User: The target is uL13, a protein of the archaeal large ribosomal subunit, with this sequence: MTVIDGTDLVLGRMSSHIAKRLLNGEKIDLVNAERVVIIGREESATQKFRKRIELAQKGNPEKGPKYPRMPDKIVKLSIRGMLPFKKSRGRKAFENLKTHIGVPKELEKENMETVEEAKKDLERQYIRMAKLSRQLGARWH

The starting design is a 69-residue minibinder: HESREYLMLRYIALALLIAEFPDNQDLREQLREVGEALGYEGIADRMLAKVEAGQIVEALEQFPEEVTQ

The predicted pose of the binder on its target:
Amino acid sequence: MTVIDGTDLVLGRMSSHIAKRLLNGEKIDLVNAERVVIIGREESATQKFRKRIELAQKGNPEKGPKYPRMPDKIVKLSIRGMLPFKKSRGRKAFENLKTHIGVPKELEKENMETVEEAKKDLERQYIRMAKLSRQLGARWH
Amino acid sequence: HESREYLMLRYIALALLIAEFPDNQDLREQLREVGEALGYEGIADRMLAKVEAGQIVEALEQFPEEVTQ
């Protein structure tokens, strides 16, 4: 079992790395999924999206988000996207993956790896997964 | 035979990956398949245009719950 700390890892590069290790038979727990980063600028689109959520909730509160877009689920499905899901080995590899918000109590004492080739660049703009998820209506804790 | 909600999460994840890997044809194919399963003709092409413009959140706006009704 391998524990990978997702903090400051760029989603796609991280997901490709993890997918390769899963296909080699590793069992992986990815922690701090909410601290993963994605490429993009948040400011111009955030205002329009927030307004749409407010209008939807005000007009029909019962039709709010039924399935919160949680950071660990988005990250897990990003890794799925890098796996060959049409083949049984891709589906089996996916069964060996667990993703987490924060660090589960049972994993707090484990040695945690990072992925140096997936670390964000200091000069580029990124959005924290936690921020994106909250803008999409997710809440946790 | 995936639920609509699961397909919407897959769509979000794929859009984010394509923002990082815009020329990855397997990811583009997966996005097209998810879009067809959701009943959106042409959604992949519109999504890719917004991703290439750096408009990830606006690309996700083409995906409100009321479109499915």

How does it sit on the target?

Reply: The structures and every effect on binding described here come from computation, with no experiment behind them. The binder's helix 1 lays L9, I12, A13, L16 and L17 across a largely nonpolar patch that includes the target's L11, I38, I74, L77, M82 and L132. Toward one end, binder E2, Y6 and R10 gather around target R80. At the other, binder E20 and F21 meet target G12 and R13. Helix 2 pairs E29 and E33 with the target's K86, while helix 4 reaches the target's A45, F49, R69 and L136.

User: Each step is compared with the best design so far, the reference. The first mutation is E to Q at position 65, in helix 4, where E65 forms a salt bridge with target R69. What does it do to affinity?

Reply: It leaves predicted affinity about where it is. Q65 gives up the bridge and only grazes target R52, so that charge pair seems dispensable.

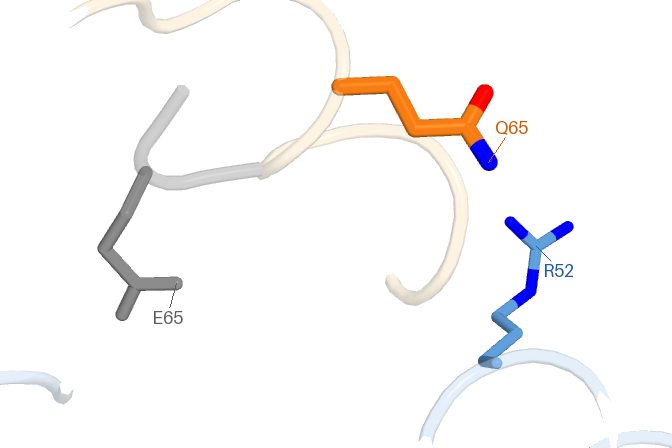
E to Q at position 65 near target R52, with the old binder overlaid on the new pose, the old side chain gray, the new one orange and the target blue. Only one of the repeated predictions is pictured each time, with dashes for its possible hydrogen bonds; a bond that most other predictions lack is treated as absent in the text.

User: In helix 1, E5 rests against target Y67. Assess whether E to S at position 5 damages binding.

Reply: It doesn't; predicted binding is stable. Serine still reaches Y67, suggesting that this contact needs neither length nor charge.

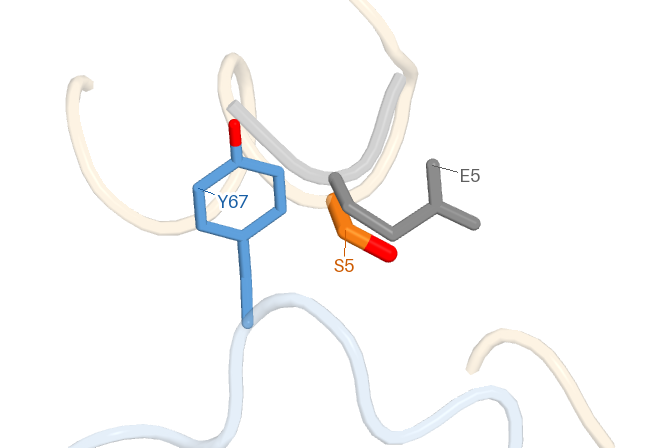
E to S at position 5, beside target Y67.

User: Back at E65 and its bridge to target R69, is the effect of E to D at position 65 positive, negative or null?

Reply: Essentially null, as modelled. The shorter aspartate keeps the charge but has no lasting target contact, while binder L9 picks up target K73. Again the bridge appears optional.

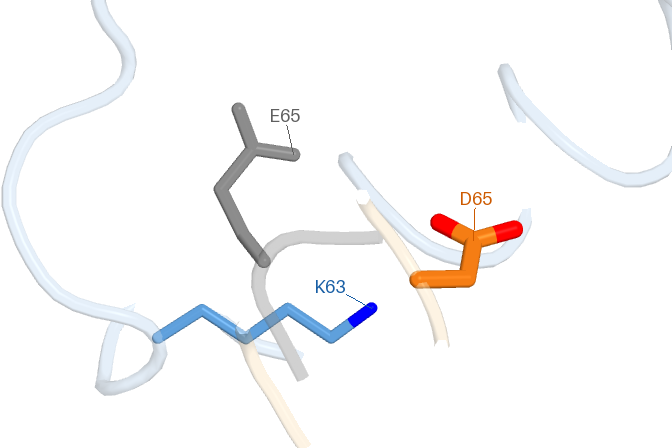
E to D at position 65 with target K63, the old binder overlaid on the new pose.

User: Y11, in helix 1, makes no steady contact with the target. What does Y to F at position 11 do to affinity?

Reply: It raises predicted affinity, and this design becomes the reference. F11 makes no steady target contact either. Binder Q30 stops resting against target G81, and binder E61 loses both its contact with target F49 and its backbone hydrogen bond to target R52. The contacts don't explain the gain. Removing the hydroxyl may suit the binder's own packing, but that is conjecture.

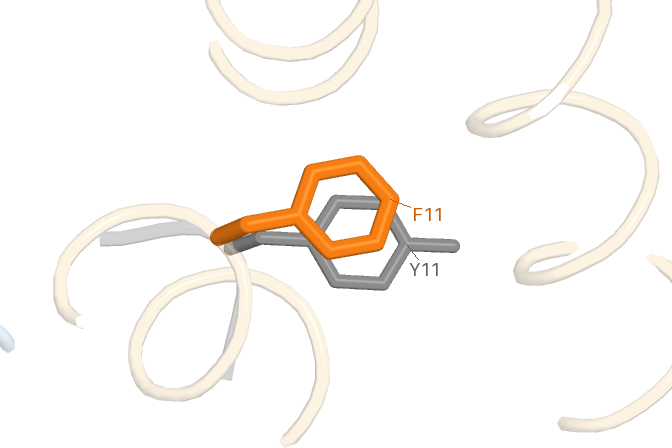
Y to F at position 11, with no target residue near enough to draw.

User: In this reference, V57 of helix 4 just brushes the target's I127, L132 and Q135. Does V to I at position 57 harm binding?

Reply: No, computed binding holds steady. The larger isoleucine settles against I127, but that nonpolar contact apparently adds too little to matter, so valine stays.

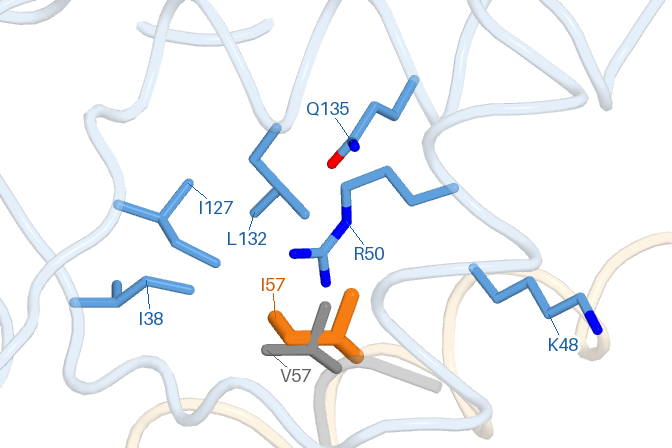
V to I at position 57, among target residues including I127, L132 and Q135.

User: D26, in helix 2, lightly touches target G81. Which way does D to N at position 26 move affinity?

Reply: Neither way, in the prediction. N26 touches G81 just as lightly, and binder Q30 leans on G81 again. The charge probably matters little at so marginal a contact.

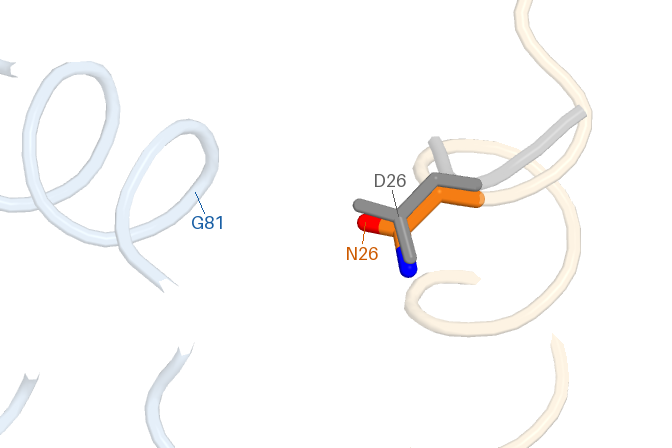
D to N at position 26, near target G81.

User: E58, in helix 4, has no stable target contact in the reference. What happens to affinity with E to W at position 58?

Reply: Predicted affinity hardly moves. The tryptophan finds no stable partner, although binder F63 gains a backbone hydrogen bond to target R69. A large ring presumably offers little without a surface to cover.

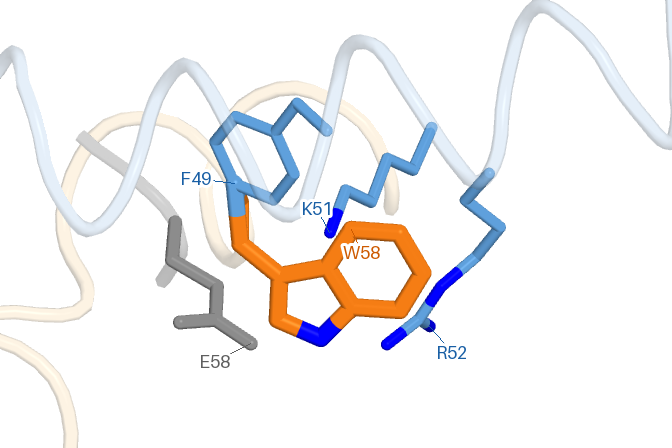
E to W at position 58, with target F49, K51 and R52.

User: R10, in helix 1, lies against the target's L77 and R80, close to the like charge of R80. Assess whether R to M at position 10 damages binding.

Reply: It does; predicted binding suffers badly, and R10 stays. The variant cannot be placed on the target with confidence, so its contacts are unknown. Methionine removes an apparent repulsion, yet arginine may supply a shape or polar interactions that it cannot replace. Neighboring like charges are not necessarily a flaw.

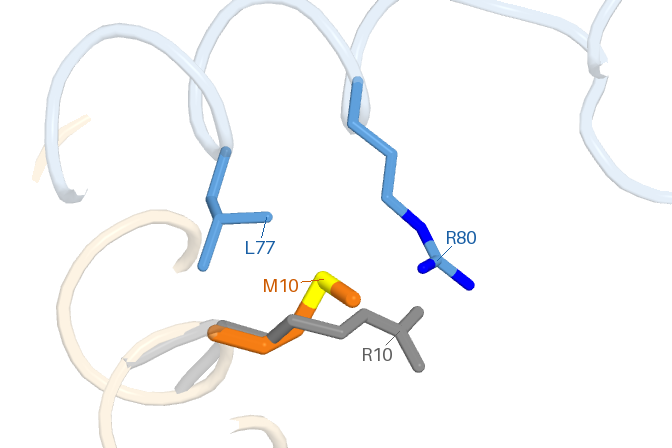
R to M at position 10 with target L77 and R80, the variant overlaid on the earlier design's pose.

User: E20, also in helix 1, hydrogen-bonds to the backbone of target G12 and R13, forms a salt bridge with R13, and lies against G12 and I39. Is E to G at position 20 positive, negative or null?

Reply: Strongly negative in the prediction, with no trustworthy pose to inspect. Glycine has no carboxylate to accept hydrogen bonds from that target loop or to pair with R13, so an anchor is probably lost. It may also loosen the helix. E20 is kept.

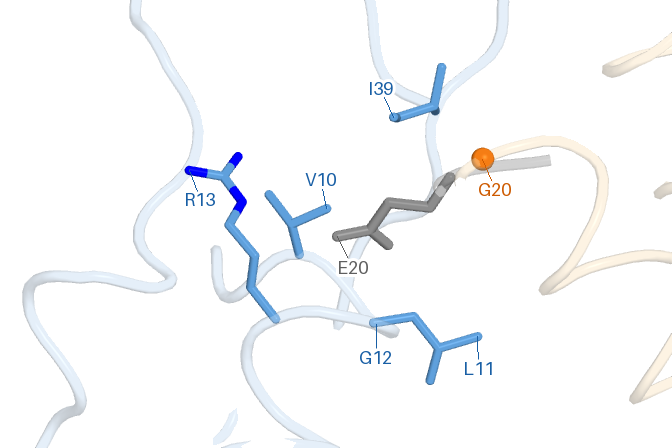
E to G at position 20 with target V10, L11, G12, R13 and I39, the variant overlaid on the earlier design's pose.

User: E29, in helix 2, now only skims target K86. What does E to D at position 29 do to affinity?

Reply: It leaves computed affinity much the same. The shorter acid has no persistent target contact, but there was probably little to lose.

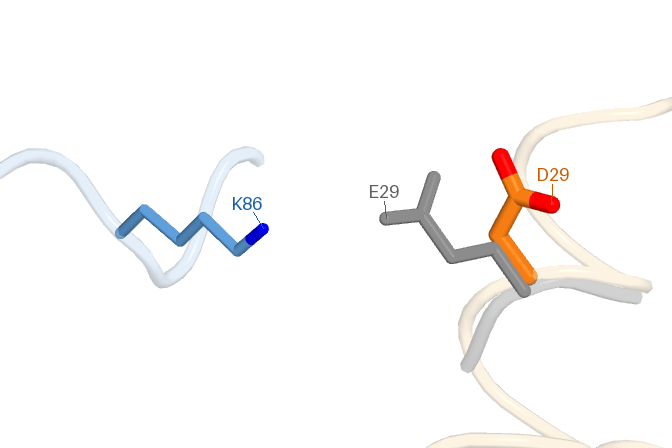
E to D at position 29, near target K86.

User: P64, in helix 4, makes a faint contact with target R69. Does P to V at position 64 weaken binding?

Reply: It doesn't; predicted binding improves, and this becomes the reference, carrying F11 and V64. Valine sits against target L136. Binder L60 also gains contact with L136, binder I12 with target I74, and binder E61 with target F49. A branched nonpolar side chain suits a leucine surface, and replacing proline may also let helix 4 settle more closely.

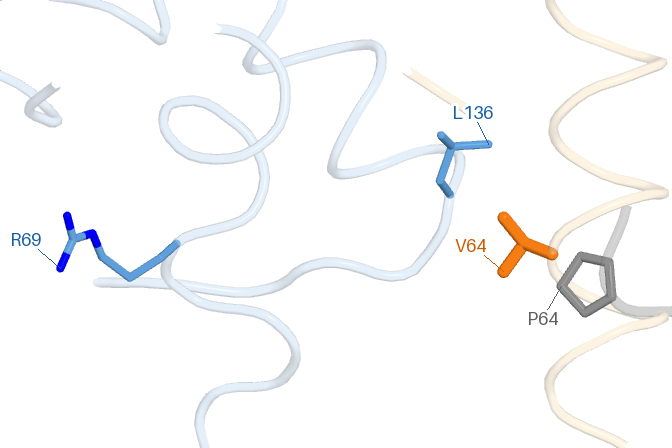
P to V at position 64, with target R69 and L136.

User: I56, in helix 4, has no regular contact with the target. What is the sign of the effect of I to V at position 56?

Reply: It is predicted to be about null. V56 grazes target I39, while binder L60 loses its contact with target L132. The position seems peripheral enough to accept either side chain.

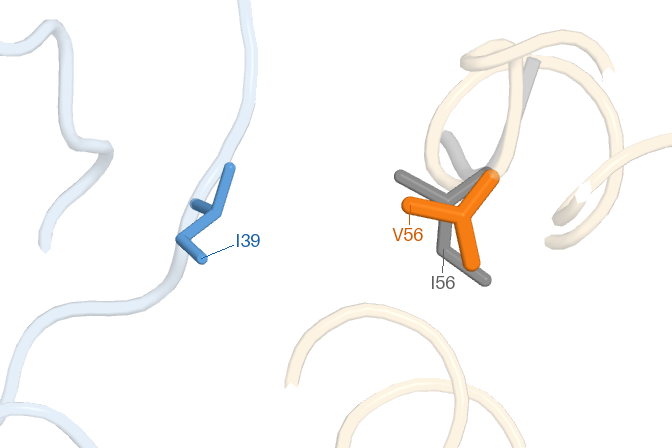
I to V at position 56, near target I39.

User: E61, in the same helix, leans on target F49. How does E to P at position 61 affect affinity?

Reply: Modelled affinity stays about level. Proline touches the target's F49 and L136, nonpolar partners that plausibly suit its ring and have no need of glutamate's charge. With no clear gain, E61 stays.

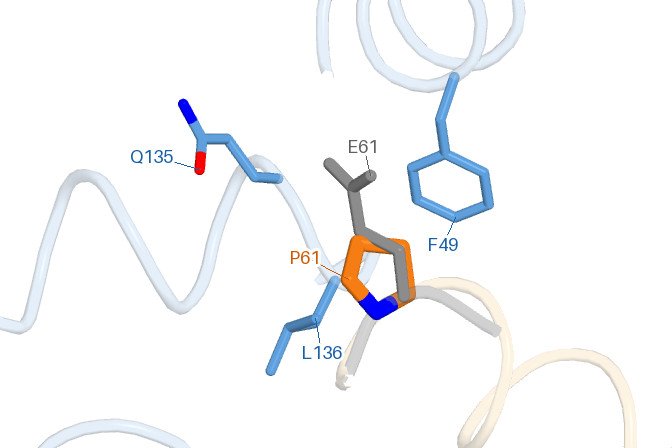
E to P at position 61, with target F49, Q135 and L136.

User: In the current reference, E20 touches target G12 and hydrogen-bonds to the backbone of G12 and R13. Assess whether E to W at position 20 damages binding.

Reply: It does; predicted binding falls sharply, and no reliable pose emerges. Tryptophan may crowd the loop, but tiny glycine fares badly too. The likeliest shared cause is the missing carboxylate, which can accept hydrogen bonds from backbone NH groups.

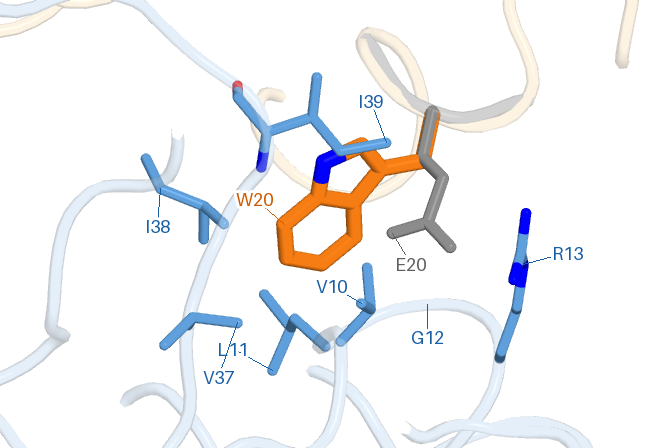
E to W at position 20 with target residues including G12, R13 and I39, the variant overlaid on the earlier design's pose.

User: I12, in helix 1, nestles against the target's I74 and L136. Is I to V at position 12 a gain, a loss or neither?

Reply: Neither, as computed. V12 keeps I74 and trades L136 for target W140. Binder M8 and L9 also meet W140, and binder V64 meets target R139. These contacts may offset the smaller side chain.

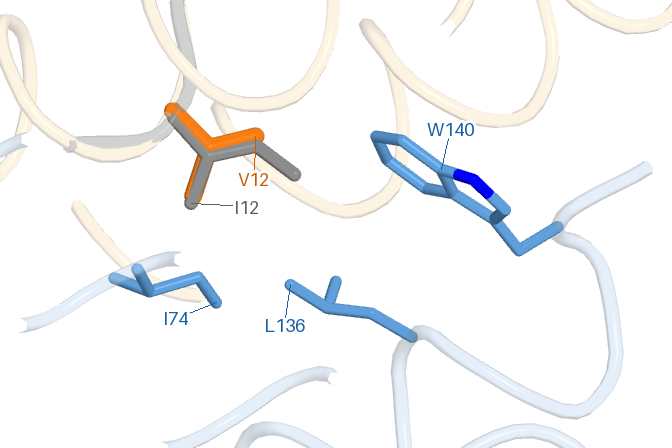
I to V at position 12, with target I74, L136 and W140.

User: With V64 in place, V57 still only brushes the target's I127, L132 and Q135. What does V to I at position 57 do in this setting?

Reply: It again leaves predicted affinity alone. I57 rests on I127, binder M8 and L9 reach target W140, and binder V64 reaches target R139. More contacts evidently need not mean a better design.

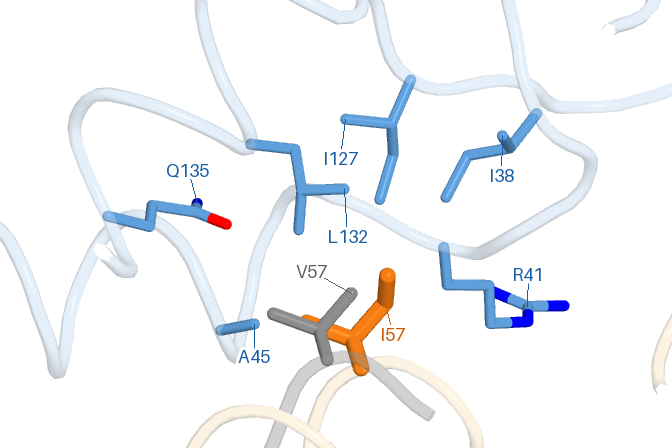
V to I at position 57, with target residues including I38, I127, L132 and Q135.

User: E5 still lies against target Y67. Does E to Q at position 5 hurt binding?

Reply: No, binding is expected to be stable. Glutamine keeps the contact with Y67, as serine does, which again suggests that the charge is unnecessary.

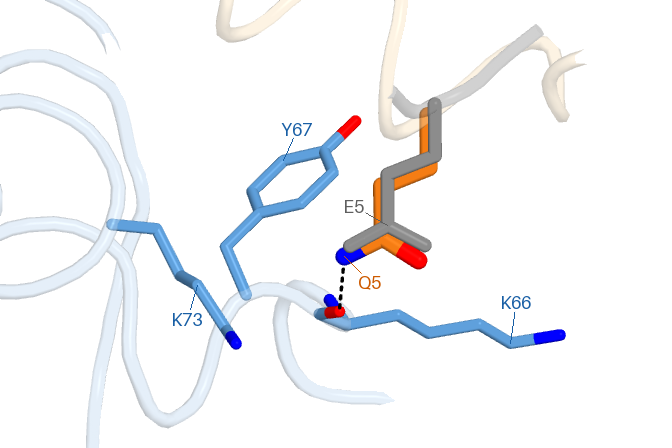
E to Q at position 5, with target K66, Y67 and K73.

User: F21, in the loop after helix 1, covers the target's G12, R13 and M82. Is F to I at position 21 positive, negative or null?

Reply: Roughly null in the prediction. I21 retains only G12, and binder E65 loses a salt bridge with target R52. Binder L27 now touches M82, however, perhaps making up for the missing ring.

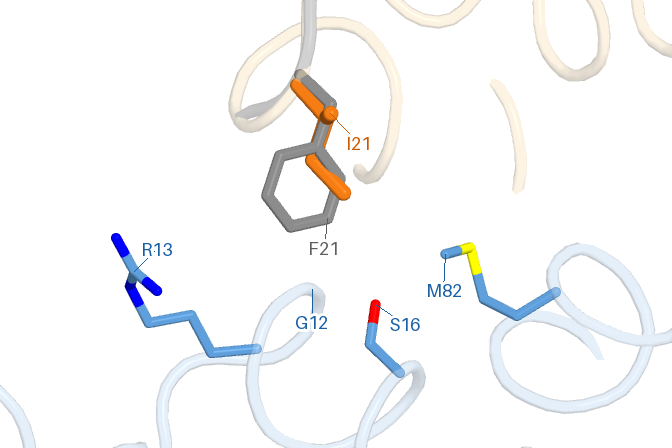
F to I at position 21, with target G12, R13, S16 and M82.

User: In the reference, E65 lies along target R52 and forms that salt bridge. What does E to A at position 65 do to affinity?

Reply: Predicted affinity is little changed. A65 just skims target R139, binder E61 leaves target F49, and binder M8, L9 and I12 meet target W140. As with glutamine and aspartate, a salt bridge from this position seems expendable.

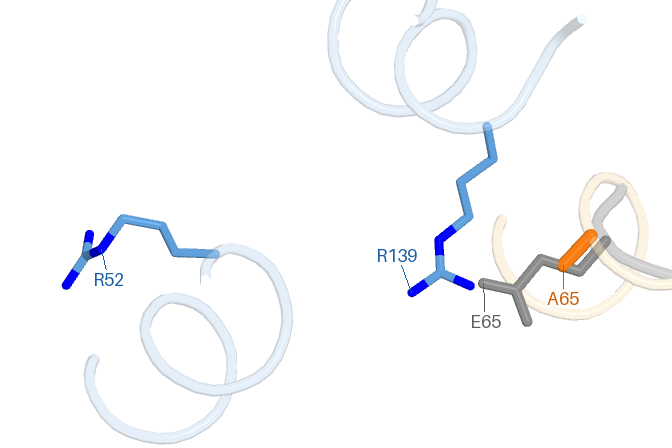
E to A at position 65, with target R52 and R139.

User: Which design comes out best overall?

Reply: The one combining Y to F at position 11 with P to V at position 64. It is predicted to bind far better than the start, and its modelled interface is confident. Its sequence is: HESREYLMLRFIALALLIAEFPDNQDLREQLREVGEALGYEGIADRMLAKVEAGQIVEALEQFVEEVTQ

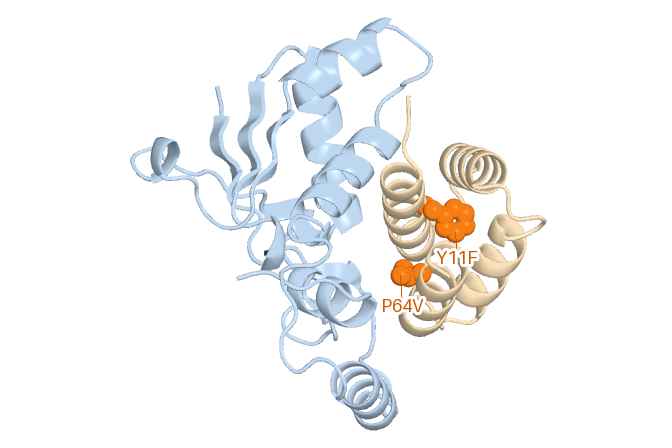
The whole final complex, with the target pale blue, the binder pale orange and the side chains that differ from the start shown as orange spheres.

User: What does this target want from a binder?

Reply: The predictions favor a helix with glutamate at position 20, hydrogen-bonding to the backbone of target G12 and R13, and arginine at position 10, against target L77 and R80. Between them, nonpolar binder residues I12, A13, L16 and L17 cover the target's hydrophobic patch, although of these only position 12 is varied, and it accepts valine. Binder E2 and Y6 at target R80, and E33 at target K86, also remain untested.

On helix 4, the predictions favor valine over proline at position 64, joining binder L60 against target L136. They also prefer phenylalanine to tyrosine at position 11, for reasons the contacts leave open. Position 21 accepts either phenylalanine or isoleucine, and the mutations tried at binder positions 5, 26, 29, 56, 57, 58, 61 and 65 make little computed difference.

The changes to avoid, by these predictions, are replacing the carboxylate at position 20 with glycine or a bulky ring, and swapping the arginine at position 10 for methionine to relieve an apparent charge clash.